Mutations in an antibody Fv against 3-isopropylmalate dehydratase

The target was 3-isopropylmalate dehydratase, represented by this sequence: MKITDLNGQQIEVTDLTAALEQAKYFKDCHHAPPDPVADKRQQAYWTDIYNKLIVLQSKPVDKRNNKQ

The starting Fv, numbered sequentially along each chain, was: VH: QVQLVQSGSELKKPGASVRISCKASGYTFKFYPINWVRQAPGQGLEWMGWIAVGDGTATYAQAFTGRFVFSLDTSVNTAYLQINSLEAGDTAVYYCARNSPRSVFSIEYWGQGTLVTVSS VL: QSALTQPPSASGSPGQSVTISCTGTSSDVGNLNDVSWYQQHPGSAPKLIIYEVSNRPSGVPDRFSGSKSGNTASLTVSGLQAEDEADYYCSSRANDTTLVFGGGTKLTVL

Modelled complex:
Amino acid sequence: MKITDLNGQQIEVTDLTAALEQAKYFKDCHHAPPDPVADKRQQAYWTDIYNKLIVLQSKPVDKRNNKQ
Amino acid sequence: QVQLVQSGSELKKPGASVRISCKASGYTFKFYPINWVRQAPGQGLEWMGWIAVGDGTATYAQAFTGRFVFSLDTSVNTAYLQINSLEAGDTAVYYCARNSPRSVFSIEYWGQGTLVTVSS
Amino acid sequence: QSALTQPPSASGSPGQSVTISCTGTSSDVGNLNDVSWYQQHPGSAPKLIIYEVSNRPSGVPDRFSGSKSGNTASLTVSGLQAEDEADYYCSSRANDTTLVFGGGTKLTVL
């Protein structure tokens, strides 16, 4: 399974559940001390990744179990 | 299997710079942060910060916001720690490490460590 | 200085149980979110033995257990064996983007 990130690079997805966990965390990160420019850039990147991974999770071939 | 292989030990004089490499294999590099952890001889672990590999954002612990620089070469799955203007107090083992797939704040996979010795 | 306080040492005899404490000393770590424990033998990298307060990674014996109450997390090592002699570190999330380690506890098996 592969996705293309915001920078046009193809990324292989070998562990969808783990990748979702990482993207879910970083899409909502806030730096301390505050860095709104870095926060905005990081949140945009990982929100895009998260949304693409959710699409992969919903495909009928291999649906991930959310429990565990 | 996840592996992190670091460059070899370094002997430096005060005022010099050093760059430690950390080559990752066995997983998709862009999805996971690389942590850097310092351990001075006979001392405890210090979290220096991490770099979110996918977007390239480095986050430093407060004590490490000056002379320490995290960077990446994603074409060869490698993270770097550069230490500028070395001081005697920088003598330590430096680890790169990756978190558990189960928790971002659990550091499960560790490099072997790189000893940097700063001596006049 | 660490925002997590551990005793500098602990000891026990083979077969006994030892508990190592990890206490949050600031509001950033006082609720001990995402507590992990690491074992480190001399000359080796740390090994994760507990994550998220009480969970064991695959391959870690169930004689290692973790808990928390208030602002104190605890690692209990039961059935002490000679190879358990090591340094033990706790860690906790300090905020969304930072982690802190405790100062470490040297466990001696007598």

Every verdict on binding came from a calculation on a predicted structure, and nothing was measured.

Design 1. Light-chain T97I, in CDR-L3, gave much lower predicted affinity than the starting Fv, which remained the working design. Light-chain Thr97 had rested against Cys29 and His31 in a target loop, whereas the mutant could not be placed reliably on the target. Isoleucine keeps threonine's branched shape but adds bulk and lacks the hydroxyl, and either difference may have mattered.

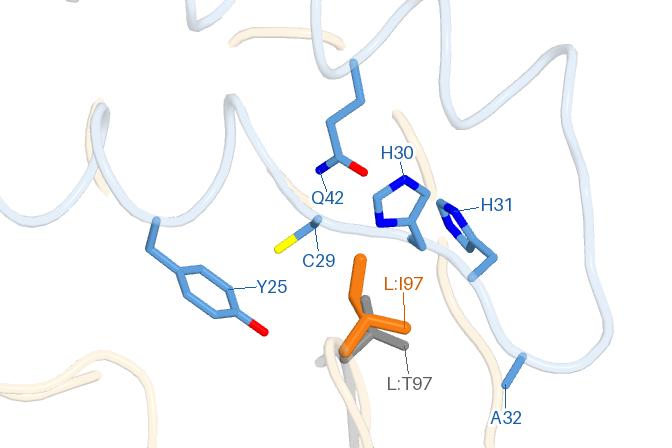
Light-chain T97I near target Cys29 and His31, with the old side chain in gray, the new one in orange and target residues in blue. Here and below, any dashes link polar atoms that lie close in one sampled model; the discussion ignores those that don't recur across predictions.

Design 2. With heavy-chain D55T, in CDR-H2, predicted affinity decreased sharply. The aspartate had hydrogen-bonded to target Gln42 and lain against both that residue and Tyr45, one helical turn away. No dependable binding mode emerged with threonine, whose neutral, branched side chain was probably a poor substitute for a carboxylate that accepts hydrogen bonds.

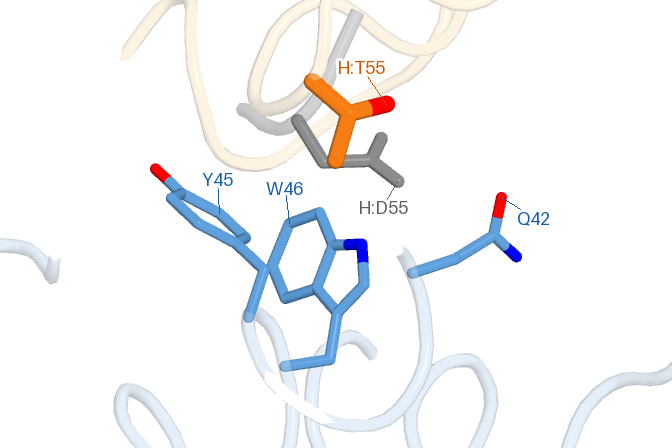
Heavy-chain D55T beside target Gln42, Tyr45 and Trp46.

Design 3. Heavy-chain T59N + N99L was expected to reduce affinity greatly. Heavy-chain Thr59 in CDR-H2 had touched and hydrogen-bonded to target His31, while heavy-chain Asn99 in CDR-H3 had hydrogen-bonded to target Gln22. A leucine side chain cannot form such a bond, and asparagine positions its polar atoms differently from threonine. The modelled complex was uncertain, and neither mutation could be blamed individually.

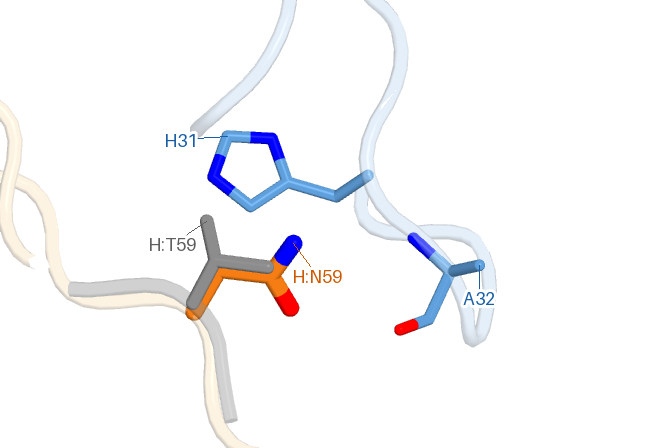
Heavy-chain T59N with target His31 and Ala32.

Design 4. Heavy-chain V104L, in CDR-H3, underperformed the working design in silico by a wide margin. Valine had contacted target Tyr25, and the longer leucine reached target Gln22 and Phe26 as well, but heavy-chain Trp50 lost its contact with that tyrosine. The extra bulk may have disturbed the fit around the target's aromatic rings, although the contacts alone did not explain so large a drop.

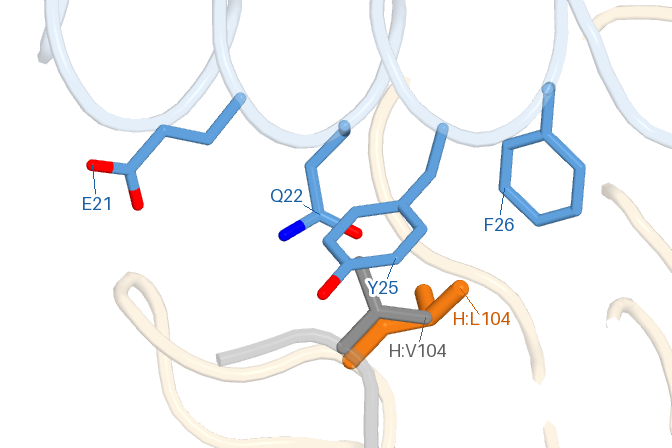
Heavy-chain V104L among target Glu21, Gln22, Tyr25 and Phe26.

Design 5. The CDR-H1 pair, heavy-chain T28V + Y32A, was predicted to be severely damaging. The threonine had hydrogen-bonded to the backbone of target Glu12, and the tyrosine had leaned on target Gln22. Valine removed the bonding hydroxyl and alanine removed the ring. Either loss could have contributed, but the mutant's position was too uncertain to reveal its contacts.

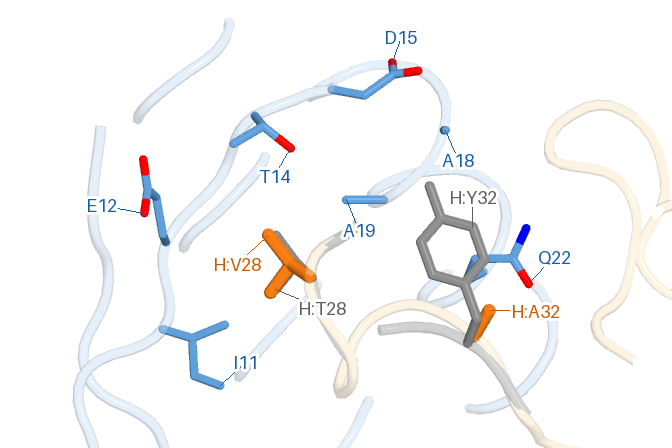
Heavy-chain T28V + Y32A, superimposed on the working design's pose, near target Glu12, Ala18 and Gln22.

Design 6. Predicted affinity was far lower for heavy-chain T57I + light-chain D96S. The CDR-H2 threonine had hydrogen-bonded to target Arg41 and touched Gln42, and the CDR-L3 aspartate had made a backbone hydrogen bond to target Tyr25. The variant had no convincing placement. Serine could in principle keep a backbone bond, so any harm at that position may have come through loop shape or charge, but the two mutations were not separated.

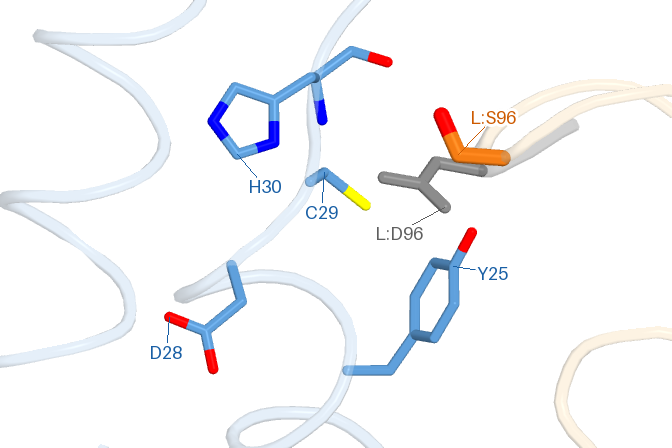
Light-chain D96S, overlaid on the working design's pose, with target Tyr25, Asp28, Cys29 and His30.

Design 7. Combining heavy-chain W50F + light-chain D96I decreased predicted affinity steeply. Heavy-chain Trp50 in CDR-H2 had spanned target Tyr25 and Phe26, and light-chain Asp96 had bonded through its backbone to the same tyrosine. A smaller ring and a hydrophobic replacement for aspartate may have unsettled this patch, though the new arrangement could not be modelled with confidence.

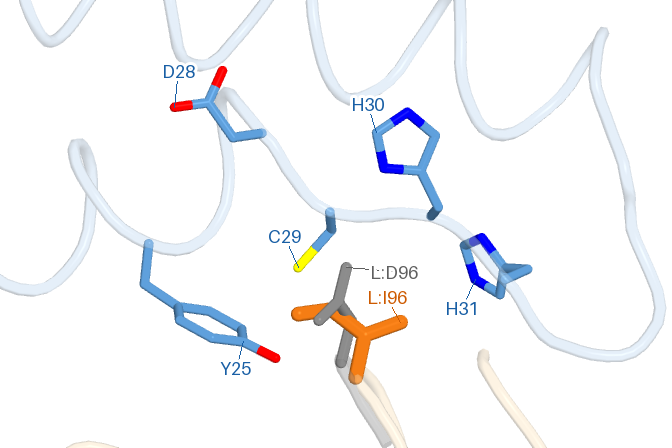
Light-chain D96I, overlaid on the working design's pose, near target Tyr25, Cys29 and His31.

Design 8. Heavy-chain D55H was predicted to be highly damaging. The aspartate's contacts with target Gln42 and Tyr45 gave way to an ill-defined complex. Since both threonine and histidine can form hydrogen bonds, polarity alone seemed insufficient here, and the site probably favored aspartate's charge or compact geometry.

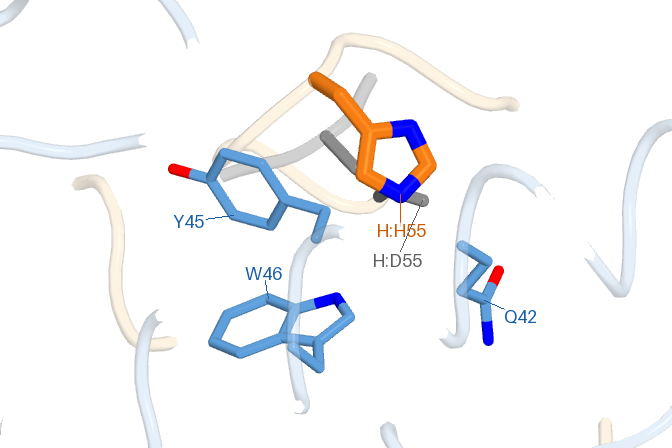
Heavy-chain D55H beside target Gln42, Tyr45 and Trp46.

Design 9. Heavy-chain P33L + W50L greatly underperformed in silico. The CDR-H1 proline and the CDR-H2 tryptophan had both pressed against target Phe26, with the tryptophan also meeting Tyr25. The leucine variant yielded no trustworthy orientation. Leucine is hydrophobic but offers neither proline's rigidity nor tryptophan's flat face, suggesting that shape mattered at one or both positions.

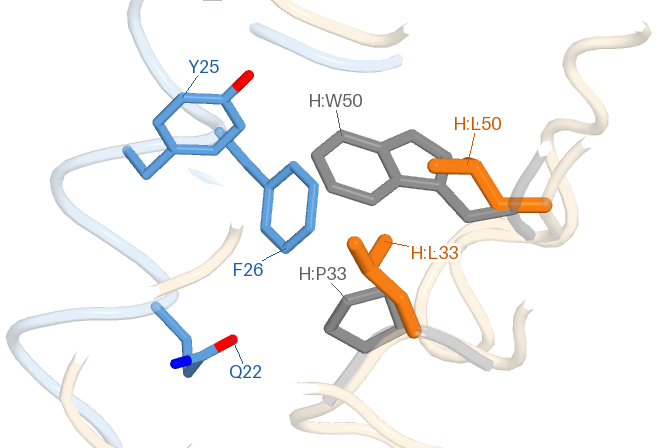
Heavy-chain P33L + W50L with target Gln22, Tyr25 and Phe26.

Design 10. For heavy-chain T28R + F31R, predicted affinity was much lower. Heavy-chain Phe31 had nestled among target Ile3, Ile11, Val13, Ala19 and Leu53, while heavy-chain Thr28 had bonded to the backbone of target Glu12. The arginines' contacts could not be established. Burying a charge in that nonpolar cluster would probably be costly, although losing the threonine's bond could also have contributed.

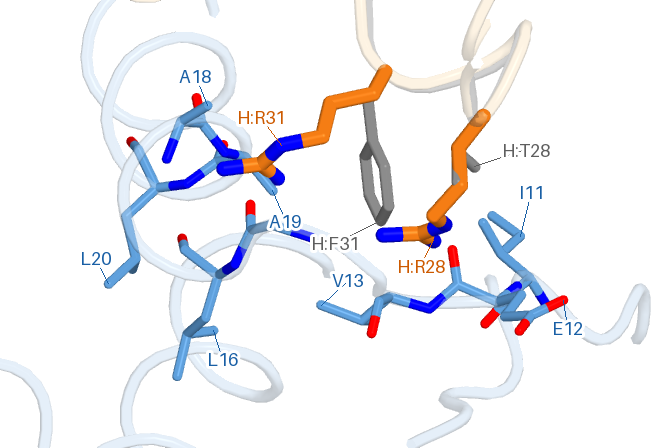
Heavy-chain T28R + F31R, superimposed on the working design's pose, near target Ile11, Glu12, Val13 and Ala19.

Design 11. With heavy-chain F31L + T57I, predicted affinity increased, and this became the working design. Of the phenylalanine's partners, heavy-chain Leu31 kept only target Ile11. Heavy-chain Ile57 gave up the hydrogen bond to target Arg41 but lay along Ala38, Arg41 and Gln42 on the target helix, and light-chain Asp96 gained contact with target Cys29. Nonpolar contact along the helix may have outweighed the losses, but neither mutation was tested alone. T57I had also appeared in design 6, so the accompanying mutation evidently mattered.

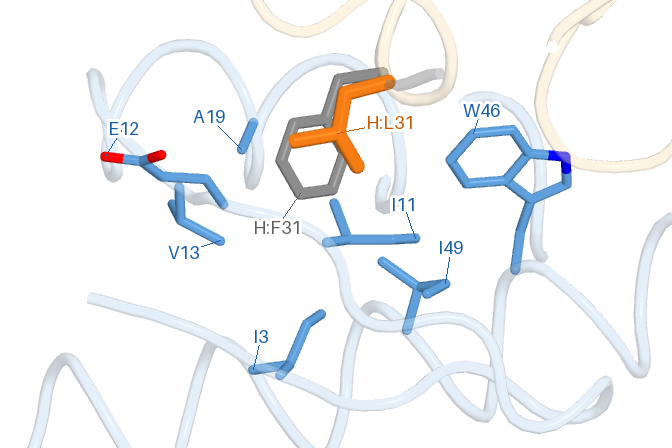
Heavy-chain F31L near target Ile3, Ile11, Val13, Ala19 and Trp46.

Design 12. Adding heavy-chain G54P + T59K, both in CDR-H2, was expected to reduce affinity far below that of the new working design. The glycine had only grazed target Tyr45 and Trp46, while the threonine had contacted and hydrogen-bonded to target His31. No reliable complex was obtained. Proline may have forbidden a backbone conformation open to glycine, or the long, charged lysine may have suited the histidine poorly.

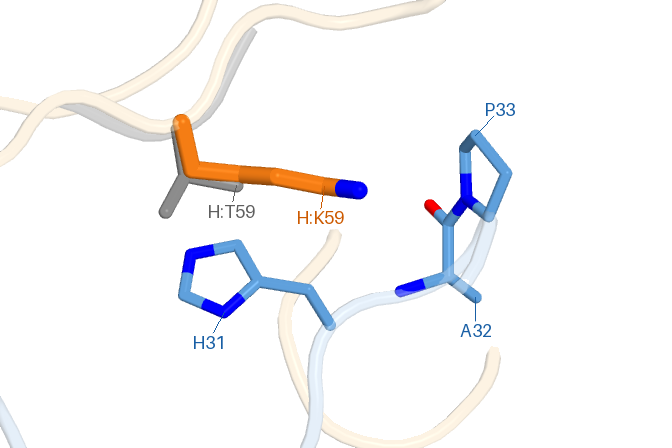
Heavy-chain T59K, overlaid on the working design's pose, with target His31, Ala32 and Pro33.

Design 13. Heavy-chain A52V, in CDR-H2, was predicted to be advantageous and was carried into the working design. Alanine had touched target Phe26, whereas valine bridged Phe26 and Trp46, plausibly filling spare room between the rings with its added methyl groups. Heavy-chain Lys30 and Leu31 gained contacts with target Gln9 and Trp46, respectively. In exchange, heavy-chain Tyr32 lost its packing against target Ala18, heavy-chain Trp50 against target Tyr25, and heavy-chain Thr59 against target His31, though the threonine's hydrogen bond survived.

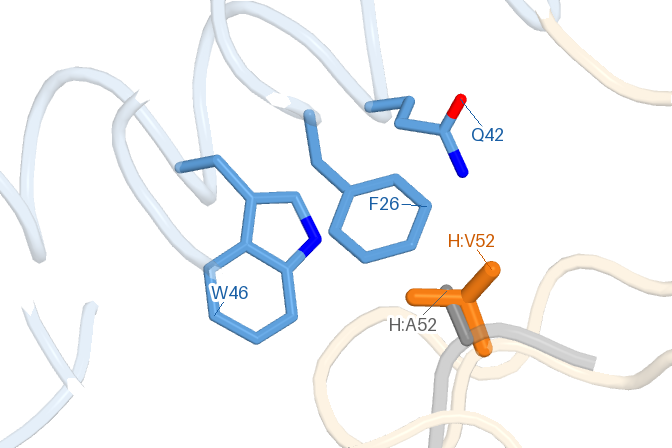
Heavy-chain A52V with target Phe26, Gln42 and Trp46.

Design 14. Predicted affinity decreased greatly with heavy-chain P101K + light-chain R93W. The CDR-H3 proline had merely brushed target Ala18, Glu21 and Gln22, and lysine formed a salt bridge with target Asp15 while contacting Ala18. In CDR-L3, however, tryptophan lost the arginine's hydrogen bond to target Tyr25 and found no lasting partner. Heavy-chain Trp50 and Thr59 regained their earlier packing, while heavy-chain Lys30 left target Ile11. The lost bond or the loss of proline's rigidity may have cost more than the salt bridge supplied.

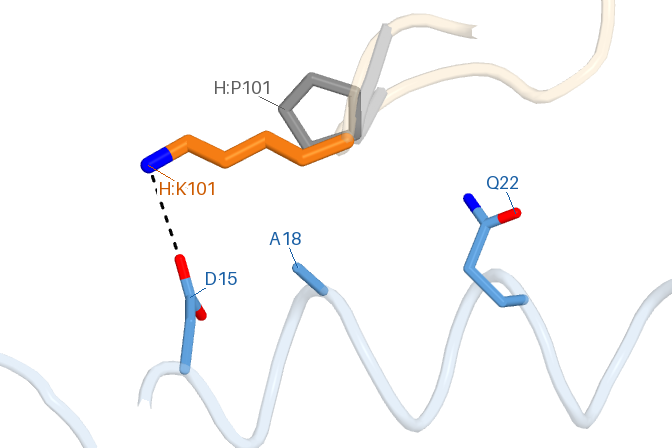
Heavy-chain P101K near target Asp15, Ala18 and Gln22.

Design 15. Heavy-chain L31S + I57H underperformed heavily in silico. Leucine had contacted target Ile11 and Trp46, but serine only skimmed Gln22 and Trp46. Histidine abandoned the isoleucine's site along target Ala38, Arg41 and Gln42 to touch and hydrogen-bond to target His31. Heavy-chain Thr59 lost its own bond to that residue, and heavy-chain Lys30 lost contact with target Gln9. Reduced nonpolar contact at either mutated position was a plausible cause.

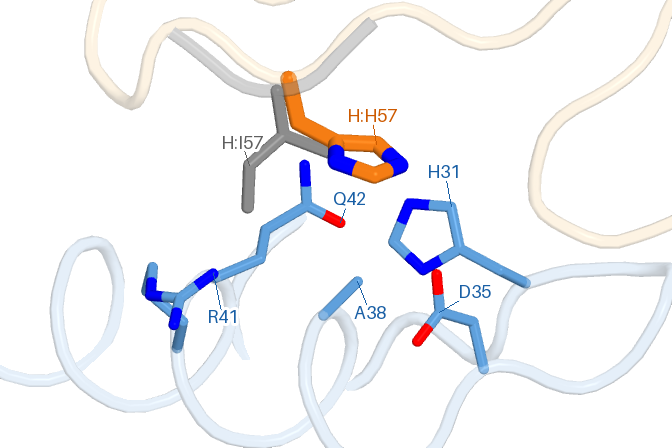
Heavy-chain I57H among target His31, Ala38, Arg41 and Gln42.

Design 16. Heavy-chain F105S, in CDR-H3, was predicted to be tolerated, with essentially no change, and was not retained. The phenylalanine had rested on target Tyr25, whereas serine made no consistent contact. Heavy-chain Asp55 gained a backbone hydrogen bond to target Arg41, and heavy-chain Val104 reached target Gln22. Either the ring contributed little or these adjustments compensated for it.

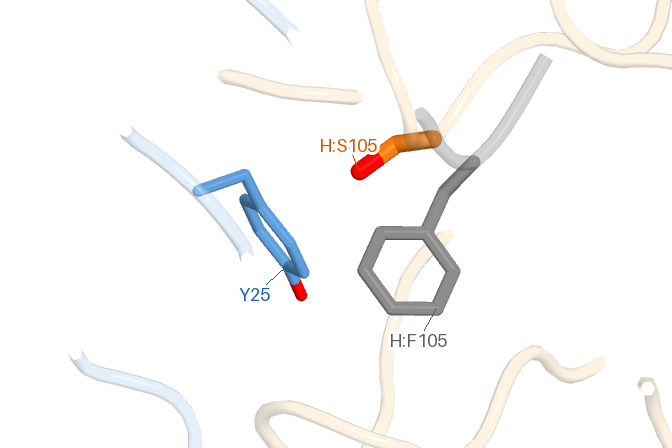
Heavy-chain F105S with target Tyr25.

Design 17. Heavy-chain Y32F, in CDR-H1, left predicted affinity about the same and was not adopted. Phenylalanine kept the tyrosine's contact with target Gln22 and added Ala18, while light-chain Asp96 gained packing against target His30. The tyrosine hydroxyl therefore appeared dispensable.

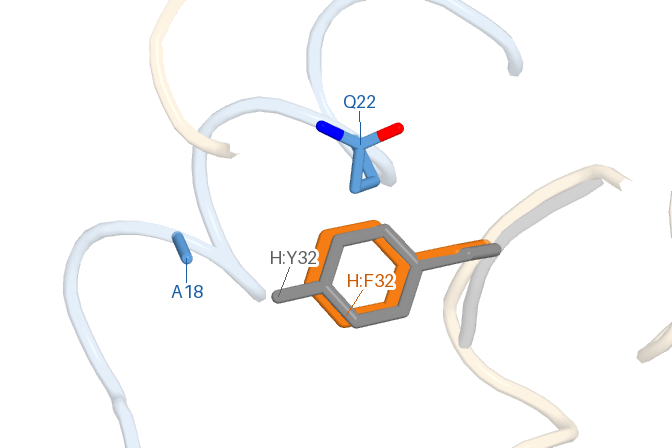
Heavy-chain Y32F beside target Ala18 and Gln22.

The best design overall was design 13, carrying heavy-chain F31L + A52V + T57I and an unchanged light chain. Its interface was modelled with confidence, and its predicted affinity was far higher than that of the starting Fv.

Its sequence was: VH: QVQLVQSGSELKKPGASVRISCKASGYTFKLYPINWVRQAPGQGLEWMGWIVVGDGIATYAQAFTGRFVFSLDTSVNTAYLQINSLEAGDTAVYYCARNSPRSVFSIEYWGQGTLVTVSS VL: QSALTQPPSASGSPGQSVTISCTGTSSDVGNLNDVSWYQQHPGSAPKLIIYEVSNRPSGVPDRFSGSKSGNTASLTVSGLQAEDEADYYCSSRANDTTLVFGGGTKLTVL

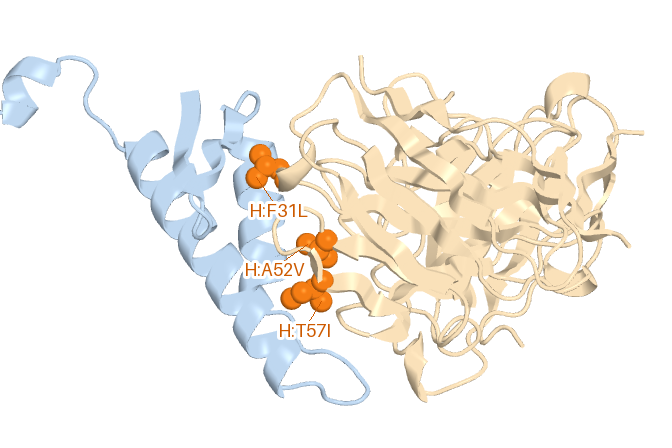
The whole final complex, with the target in pale blue, the Fv in pale orange and the side chains that differ from the start as orange spheres.

Against this target, the predictions favored closely fitted hydrophobic side chains around target Tyr25, Phe26 and Trp46. The clearest case was valine at heavy-chain position 52, which joined heavy-chain Pro33, Trp50 and Val104 against target Phe26. Heavy-chain Leu31 and Ile57 were favored as a pair, the first meeting target Ile11 and Trp46 and the second lying along the helix at target Ala38, Arg41 and Gln42.

The predictions also favored keeping the surrounding polar residues, especially heavy-chain Asp55, which bonded to target Gln42 and Trp46 in the final model, and light-chain Thr97 beside target His31. Paired mutations gave less direct support for the hydrogen-bonding residues heavy-chain Thr28, Thr59 and Asn99 and light-chain Arg93 and Asp96, and for glycine at heavy-chain position 54. The ring of heavy-chain Phe105 and the hydroxyl of heavy-chain Tyr32 could each be spared.

The changes to avoid, by these predictions, were threonine or histidine at heavy-chain position 55, leucine at heavy-chain position 104, isoleucine at light-chain position 97 and, less certainly, a charged or small polar residue at heavy-chain position 31. Added bulk was favored where it seemed to fill a gap, and new contacts alone were no assurance of higher predicted affinity.